Engineer: The target is 6-carboxy-5,6,7,8-tetrahydropterin synthase from the Parcubacteria group, possibly just one domain of it, and the binder is a nanobody.

Target sequence: MKAVYLTKRFHFESAHRMLNTNFSEAENDEYFGKCQNVHGHNYVLEVTVAGIIDPEKGYFVNLHDLLSDIQNKVIDKIDHQYLNDILPGCKNKPVTIEVVSRWIWNNLNKELPQYNFYKLRLWETPDNSVEIYK

Starting nanobody: QVQLQESGGGSVQAGGSLRLSCVASGSVSGIKAMDWYRQAPGKQRELVAGINNKGNIIYGDFVKGRFTISRDNAKNTVYLQMDSLKPEDTAVYYCAARVEVEAGQPERYWGHGTQVTVSS

Computed backbone of the complex, before any changes:
């Protein structure tokens, strides 16, 4: 009766900037530096689902459906997009890895309520990541 | 496996133009995106332009309308038209491809790069 956790990795490429139009030029320079200009990243997303194995089937989730659902309902919305234009309320605000991660988490749970999402981890660079837990 | 071969690099004076090409070969049916990156000595590799299989296009900020990414309808070749070149555009330019034979199993491939040198 213990939960099993399945983690799958996804890749997408997006552009963004970290600029707040409510800040002065000096404040944006101080807080964001060069990141206030549009730039791109190779994002790596890990999504973890939890479940109890069906003893007759030996698994708790159809892997092809899970991967296809996440790709179609979440990743395809942000791949090769300017994220400041896509994410609600972010046109004039910084789009940080934390903001992107929260949007992905909320979108996964809203669009795919049939899955028990436990965790995500989003990598903006090989050295920088954010995790969200259920 | 996918192999990527860049061409069209070289030396040009400031204000000039170059057109880069990247031809993908091998198991190309799974290509979902092809992108251009560049890396100057002592700098991090940075996105120049990218195009995915749905036709979505992104550019880095420094491009500012000077470069245009496009692809052949055959879908195995992408181009980077570089106009109004500046000395700061001097870099090695790399082609990259994201390949997904099945959903959730992406592989990323890189070309060897082509040198672009812009003299004042």
């Amino acid at each position: 009766m213990k939960a099993v956790y399945l983690t799958k990795r996804f890749h997408f490429e997006s552009a963004h900037r970290m600029l707040n139009t409510n800040f002065s030029e000096a404040e944006n320079d101080e807080y964001f530096g060069k990141c206030q200009n549009v730039h791109g990243h190779n994002y790596v997303l890990e999504v973890t689902v939890a479940g109890i194995i069906d003893p007759e089937k030996g698994y708790f989730v159809n892997l092809h459906d899970l991967l296809s659902d996440i790709q179609n309902k979440v990743i395809d919305k942000i791949d090769h997009q300017y994220l400041n234009d896509i994410l609600p309320g972010c046109k004039n605000k910084p789009v940080t890895i934390e903001v992107v991660s929260r949007w992905i988490w909320n979108n996964l749970n809203k669009e795919l309520p049939q899955y028990n999402f436990y965790k995500l981890r989003l990598w903006e660079t090989p050295d920088n990541s954010v995790e969200i837990y259920k | 496996q996918v192999q990527l071969q860049e061409s069209g690099g070289g030396s040009v004076q400031a204000g000039g133009s170059l057109r880069l090409s990247c031809v993908a070969s091998g198991s190309v049916s799974g290509i979902k995106a092809m992108d251009w990156y560049r890396q100057a000595p002592g700098k991090q590799r940075e996105l120049v332009a990218g195009i995915n299989n749905k036709g979505n296009i992104i550019y880095g900020d420094f491009v500012k309308g000077r470069f245009t990414i496009s692809r052949d309808n055959a879908k195995n070749t992408v181009y980077l038209q570089m106009d109004s070149l500046k000395p700061e555009d001097t870099a090695v330019y790399y082609c990259a491809a994201r390949v997904e034979v099945e959903a959730g199993q992406p592989e990323r491939y890189w070309g060897h790069g082509t040198q672009v040198t812009v003299s004042s």

What is the site like?

Analyst: It spans strands, loops and helices, and includes the acidic E13, D76 and D79 and the histidines H11 and H80. Numbering is sequential along each chain, with no antibody scheme. All the structures and binding effects here are predicted by computation rather than measured.

Engineer: With the starting nanobody as the baseline, what does G104->Y in CDR3 do?

Analyst: The modelled interaction stays about the same. Neither glycine nor tyrosine holds a steady target contact. Nearby, the binder's V101 gains packing against target K8, and its E107 a hydrogen bond to target H11, but these bring no clear benefit. The baseline is unchanged.

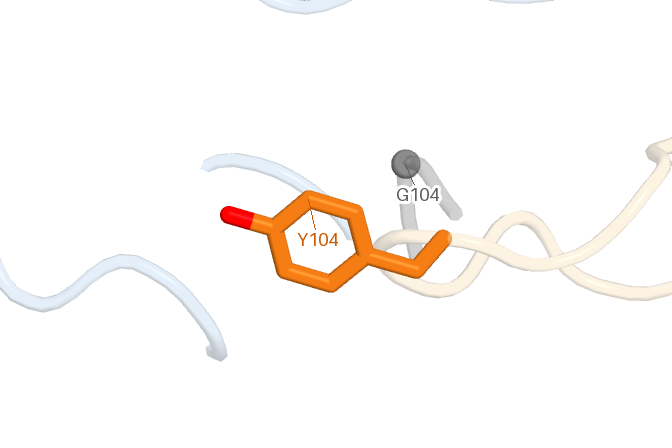
G104->Y, with the old binder laid onto the new pose and no target residue near enough to draw; close-ups show old side chains gray, new ones orange and target residues blue. The close-ups each come from a single predicted structure, whose polar contacts are dashed; only those that persist from model to model count as bonds in the text.

Engineer: What about R98->Y, in the same loop?

Analyst: The calculation strongly disfavors it. Arginine lies against the target's H11 and E13 and forms salt bridges with E13 and D79. The mutant cannot be placed reliably on the target, probably because neutral tyrosine cannot balance those acids.

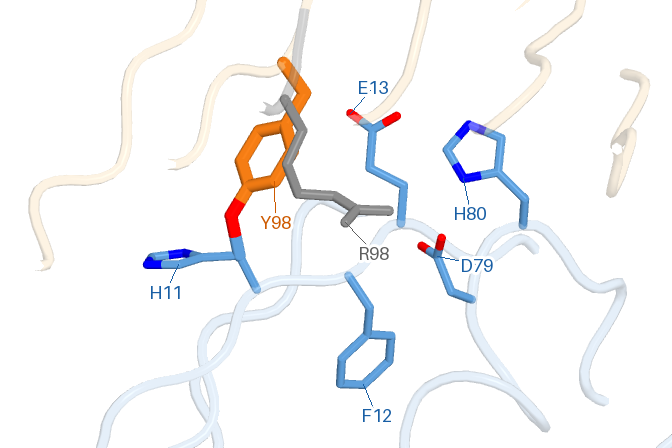
R98->Y with target H11, F12, E13, D79 and H80.

Engineer: And R98->L?

Analyst: That is predicted to be very harmful too. No dependable binding arrangement emerges. Leucine lacks arginine's reach and charge, so both replacements suggest that packing cannot substitute for the salt bridges. R98 stays.

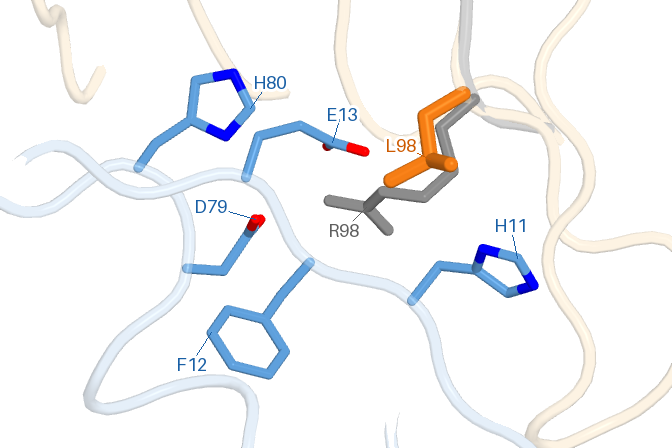
R98->L laid onto the earlier pose, with target H11, E13, D79 and H80.

Engineer: How does Y59->F in CDR2 fare?

Analyst: It is predicted to be harmless, with no gain. Either ring only grazes target V38, so the hydroxyl appears to matter little. The baseline keeps tyrosine.

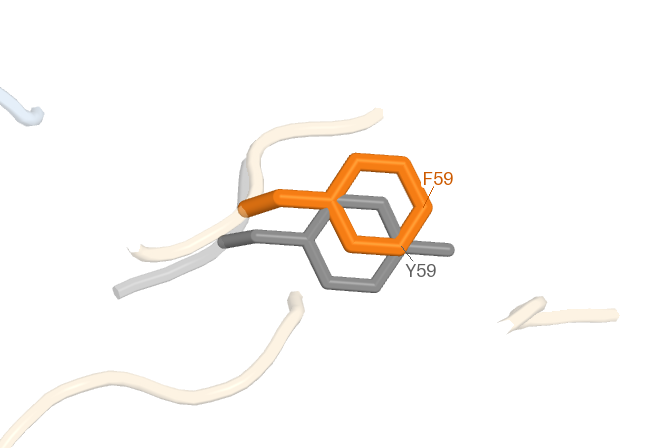
Y59->F, with no target residue near enough to draw.

Engineer: What happens next door with I58->V?

Analyst: The modelled interaction gets weaker. Isoleucine nestles against target S14, H80 and Q81, whereas the mutant's placement is uncertain. Valine is one carbon smaller and may fill that surface less well.

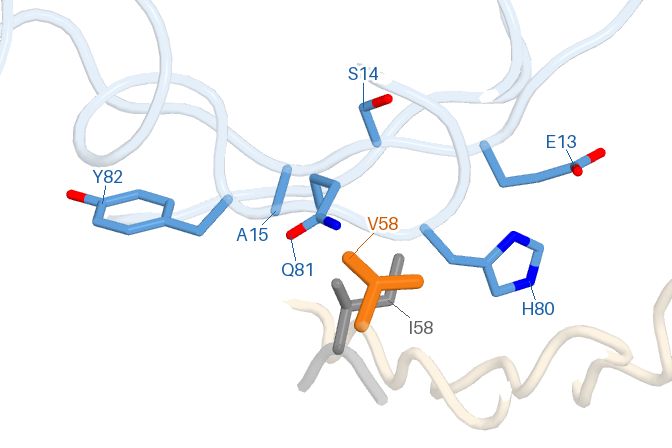
I58->V with target S14, A15, H80, Q81 and Y82.

Engineer: And N52->Y, also in CDR2?

Analyst: It is heavily disfavored by the calculation. Asparagine hydrogen-bonds to target D79 while resting on H80. Tyrosine yields no trustworthy complex, perhaps because its large ring cannot reproduce that close polar fit.

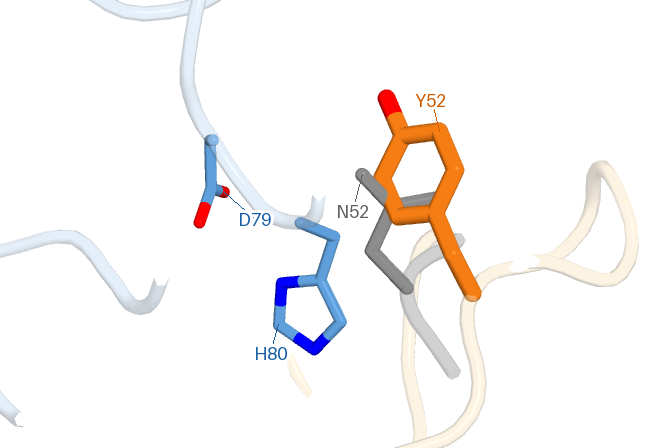
N52->Y with target D79 and H80.

Engineer: What does I58->G do?

Analyst: The modelled interaction gets much weaker. Glycine removes the side chain that meets target S14, H80 and Q81, and no reliable placement remains. Taken with valine, this suggests that the penalty grows as nonpolar bulk is removed.

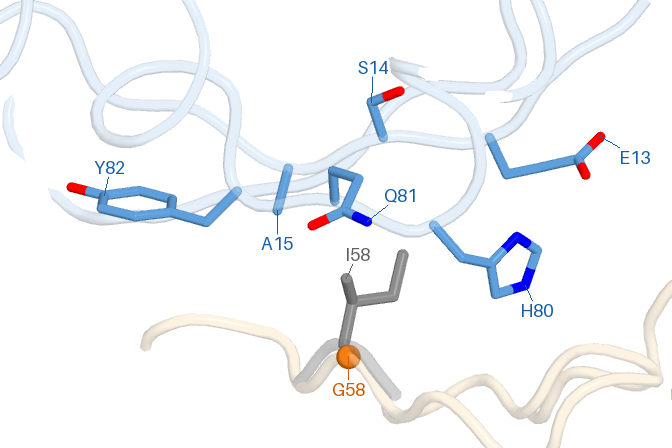
I58->G laid onto the earlier pose, with target S14, A15, H80 and Q81.

Engineer: How about P106->H in CDR3?

Analyst: The calculation favors it, and this mutant becomes the baseline. Proline has no steady target contact, while histidine settles against target H11. The binder's I58 also gains contact with target A15. Contact between the two histidine rings may give CDR3 an extra foothold.

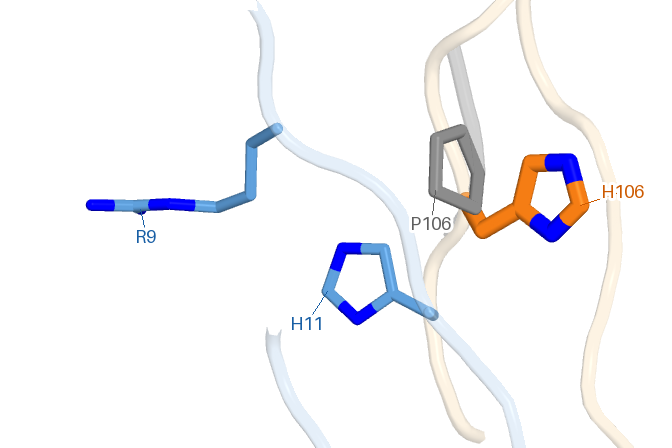
P106->H with target R9 and H11.

Engineer: From there, what does N56->L in CDR2 do?

Analyst: It is predicted to be very harmful. Asparagine sits against target H80, but leucine only brushes H80 and Q81, and the binder's I58 loses packing with target Y82. A small polar side chain seems to suit this loop better than a greasy one.

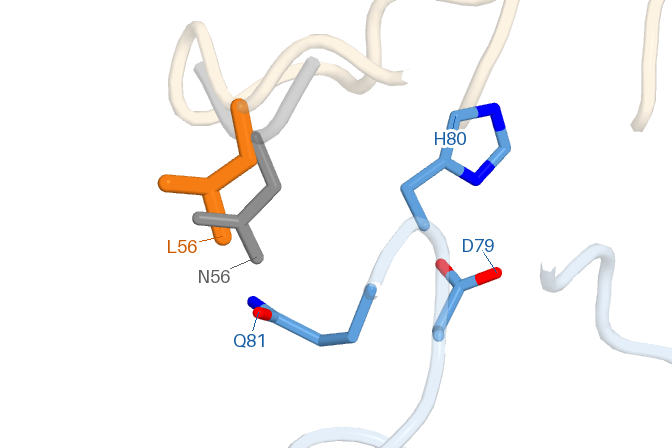
N56->L with target D79, H80 and Q81.

Engineer: And I51->N, in the same CDR?

Analyst: The calculation strongly disfavors this mutation. Isoleucine hardly reaches target H80, yet the mutant has no convincing placement. Direct contacts do not explain the loss; an effect on the shape of CDR2 is possible.

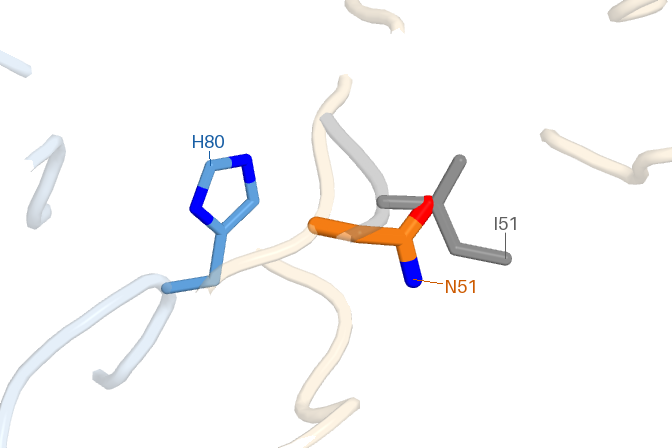
I51->N laid onto the earlier pose, with target H80.

Engineer: What about N52->T?

Analyst: The modelled interaction becomes far weaker. The complex is too uncertain to assign contacts. Threonine is polar, but shorter and branched, so it may miss asparagine's hydrogen bond to target D79 and its fit against H80.

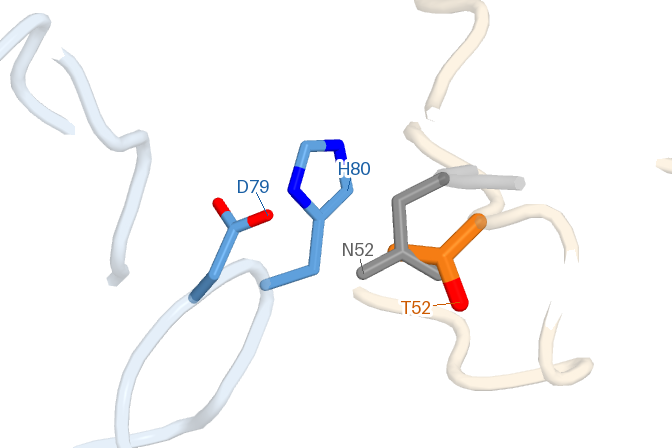
N52->T with target D79 and H80.

Engineer: How does R108->W in CDR3 fare?

Analyst: It is predicted to be harmful. Arginine contacts target E13 and N42 and forms a salt bridge with E13. Tryptophan retains only the E13 packing, and the binder's I58 loses target A15. The bulky ring may shift how the nanobody sits.

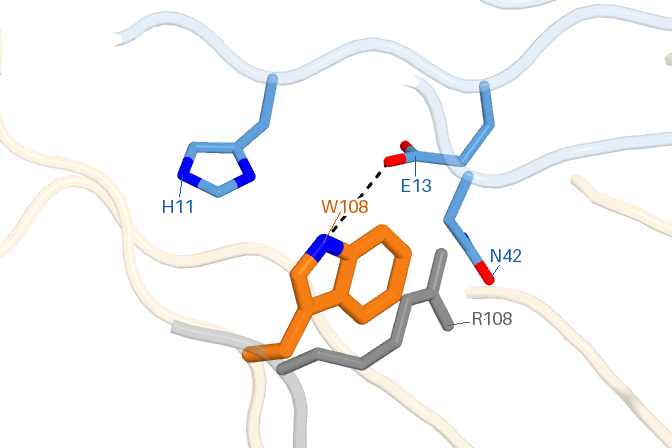
R108->W with target H11, E13 and N42.

Engineer: What does N52->K do?

Analyst: It is sharply disfavored by the calculation. Despite the target's nearby D76 and D79, lysine gives no reliable complex. With tyrosine and threonine, this suggests that asparagine's exact fit to D79 and H80 matters more than polarity or charge alone.

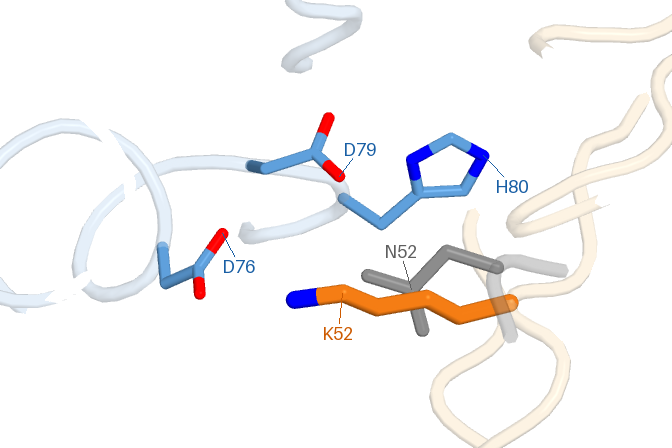
N52->K with target D76, D79 and H80.

Engineer: And R108->L?

Analyst: This one is predicted to be harmless, though no better, so arginine stays. Leucine gives up target E13, salt bridge included, but still leans on N42. That bridge therefore looks dispensable, and tryptophan's penalty more likely reflects its bulk or the loss of N42.

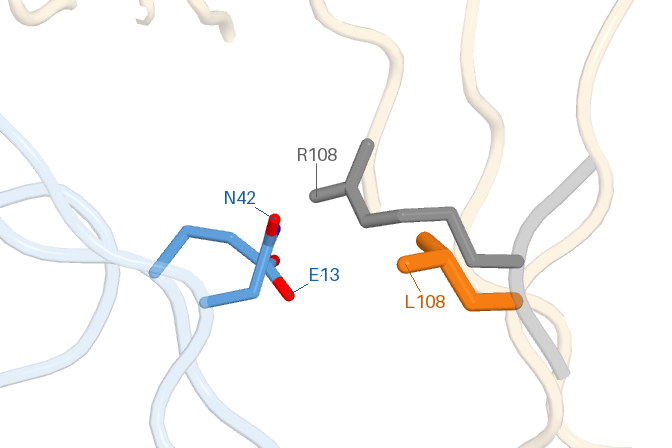
R108->L with target E13 and N42.

Engineer: What does G104->Y do on the baseline carrying H106?

Analyst: The modelled interaction gets stronger, and the mutation is kept. Glycine only skims target R9 and L67, whereas tyrosine packs against L67 and makes a backbone hydrogen bond to K8. The binder's I58 packing and Y59 backbone hydrogen bond with target Y82 are lost. Only position 106 differs from the earlier, neutral attempt, so histidine may position the loop for tyrosine to engage.

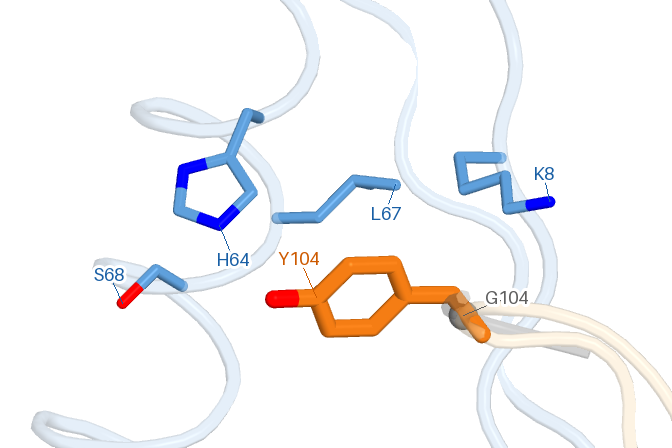
G104->Y with target K8, H64, L67 and S68.

Engineer: How about G50->E in CDR2?

Analyst: It is predicted to be severely harmful. Glycine makes only glancing contact with target H80, and the mutant cannot be placed with confidence. Glutamate adds bulk and negative charge near target E13 and D79, so crowding, repulsion or both could be responsible.

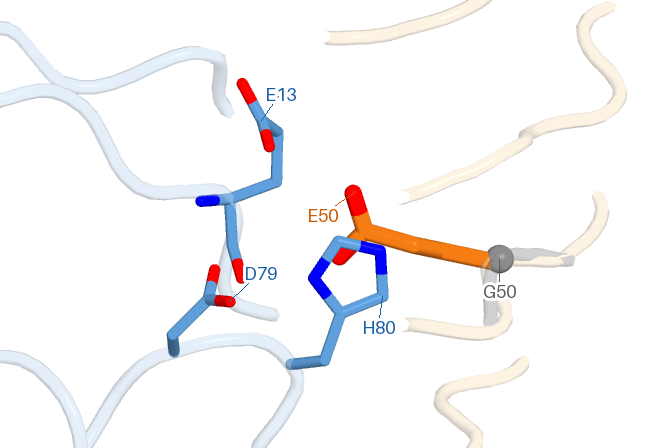
G50->E laid onto the earlier pose, with target E13, D79 and H80.

Engineer: What happens with H106->L?

Analyst: The modelled interaction weakens greatly. Histidine's contact with target H11 disappears, leucine finds no steady partner, and the binder's Y104 loses its backbone hydrogen bond to target K8. This supports the idea that positions 104 and 106 cooperate. Histidine stays.

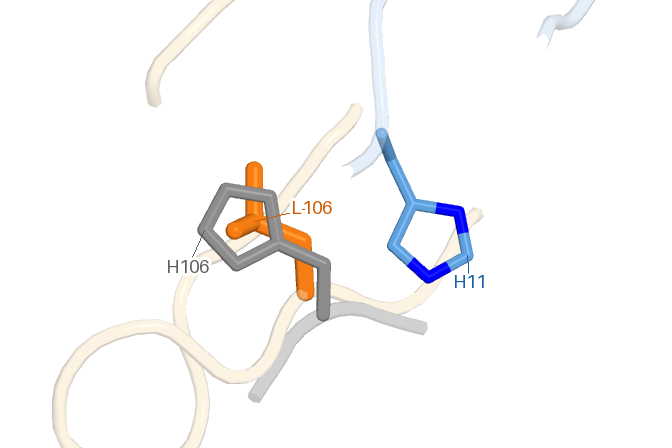
H106->L with target H11.

Engineer: And I51->R?

Analyst: It is predicted to be helpful and joins the baseline. Like isoleucine, arginine scarcely touches target H80, so the contacts leave the gain unexplained. Its long chain might support CDR2 where asparagine does not, or its charge might complement the acidic site from a distance.

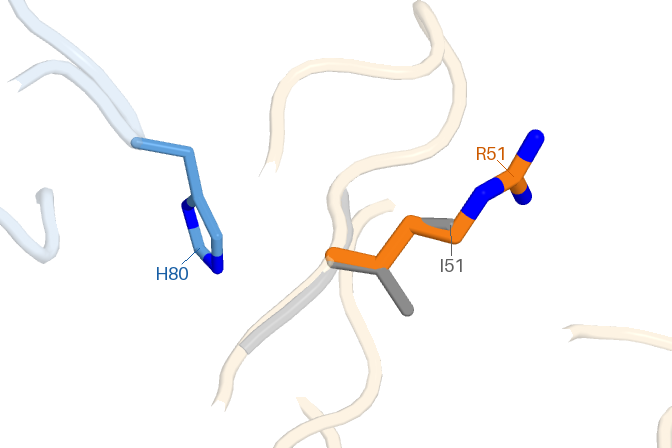
I51->R with target H80.

Engineer: Which design comes out best overall?

Analyst: The one carrying P106->H, G104->Y and I51->R. The calculation strongly favors it over the start, although its predicted interface is only moderately confident.

Final nanobody: QVQLQESGGGSVQAGGSLRLSCVASGSVSGIKAMDWYRQAPGKQRELVAGRNNKGNIIYGDFVKGRFTISRDNAKNTVYLQMDSLKPEDTAVYYCAARVEVEAYQHERYWGHGTQVTVSS

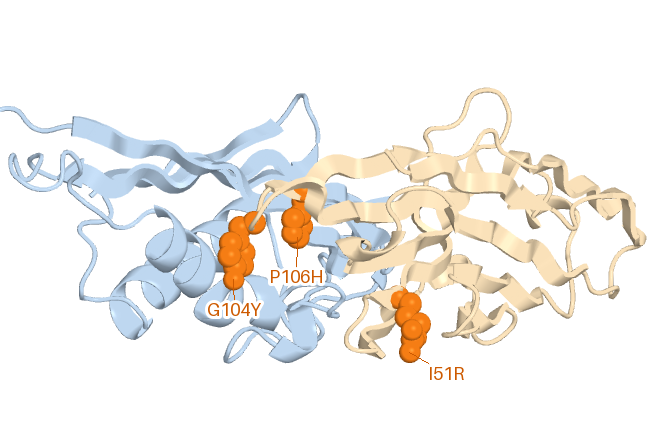
The whole final complex, with the target pale blue, the binder pale orange and side chains that differ from the start as orange spheres.

Engineer: So what does this target want from a binder?

Analyst: The predictions favor positive charge facing its acids, notably the binder's R98 bridging target E13 and D79. The binder's K54 also pairs with target D76, though no mutant tests it. Around target H80, they favor a closely fitted CDR2: glycine at 50, asparagines at 52 and 56 to hydrogen-bond with target D79, and isoleucine's full nonpolar bulk at 58. Arginine is preferred at 51, for unclear reasons.

In CDR3, they favor histidine at 106 against target H11, together with tyrosine at 104. In the final model, that tyrosine lies along the target's helical L67, S68 and Q71, hydrogen-bonds to S68 and keeps its backbone bond to K8. Binder position 108 accepts arginine or leucine, both of which reach target N42.

The changes to avoid, by these predictions, are removing the charge at 98, shrinking 58, replacing either asparagine, and putting glutamate at 50, asparagine at 51, leucine at 106 or tryptophan at 108.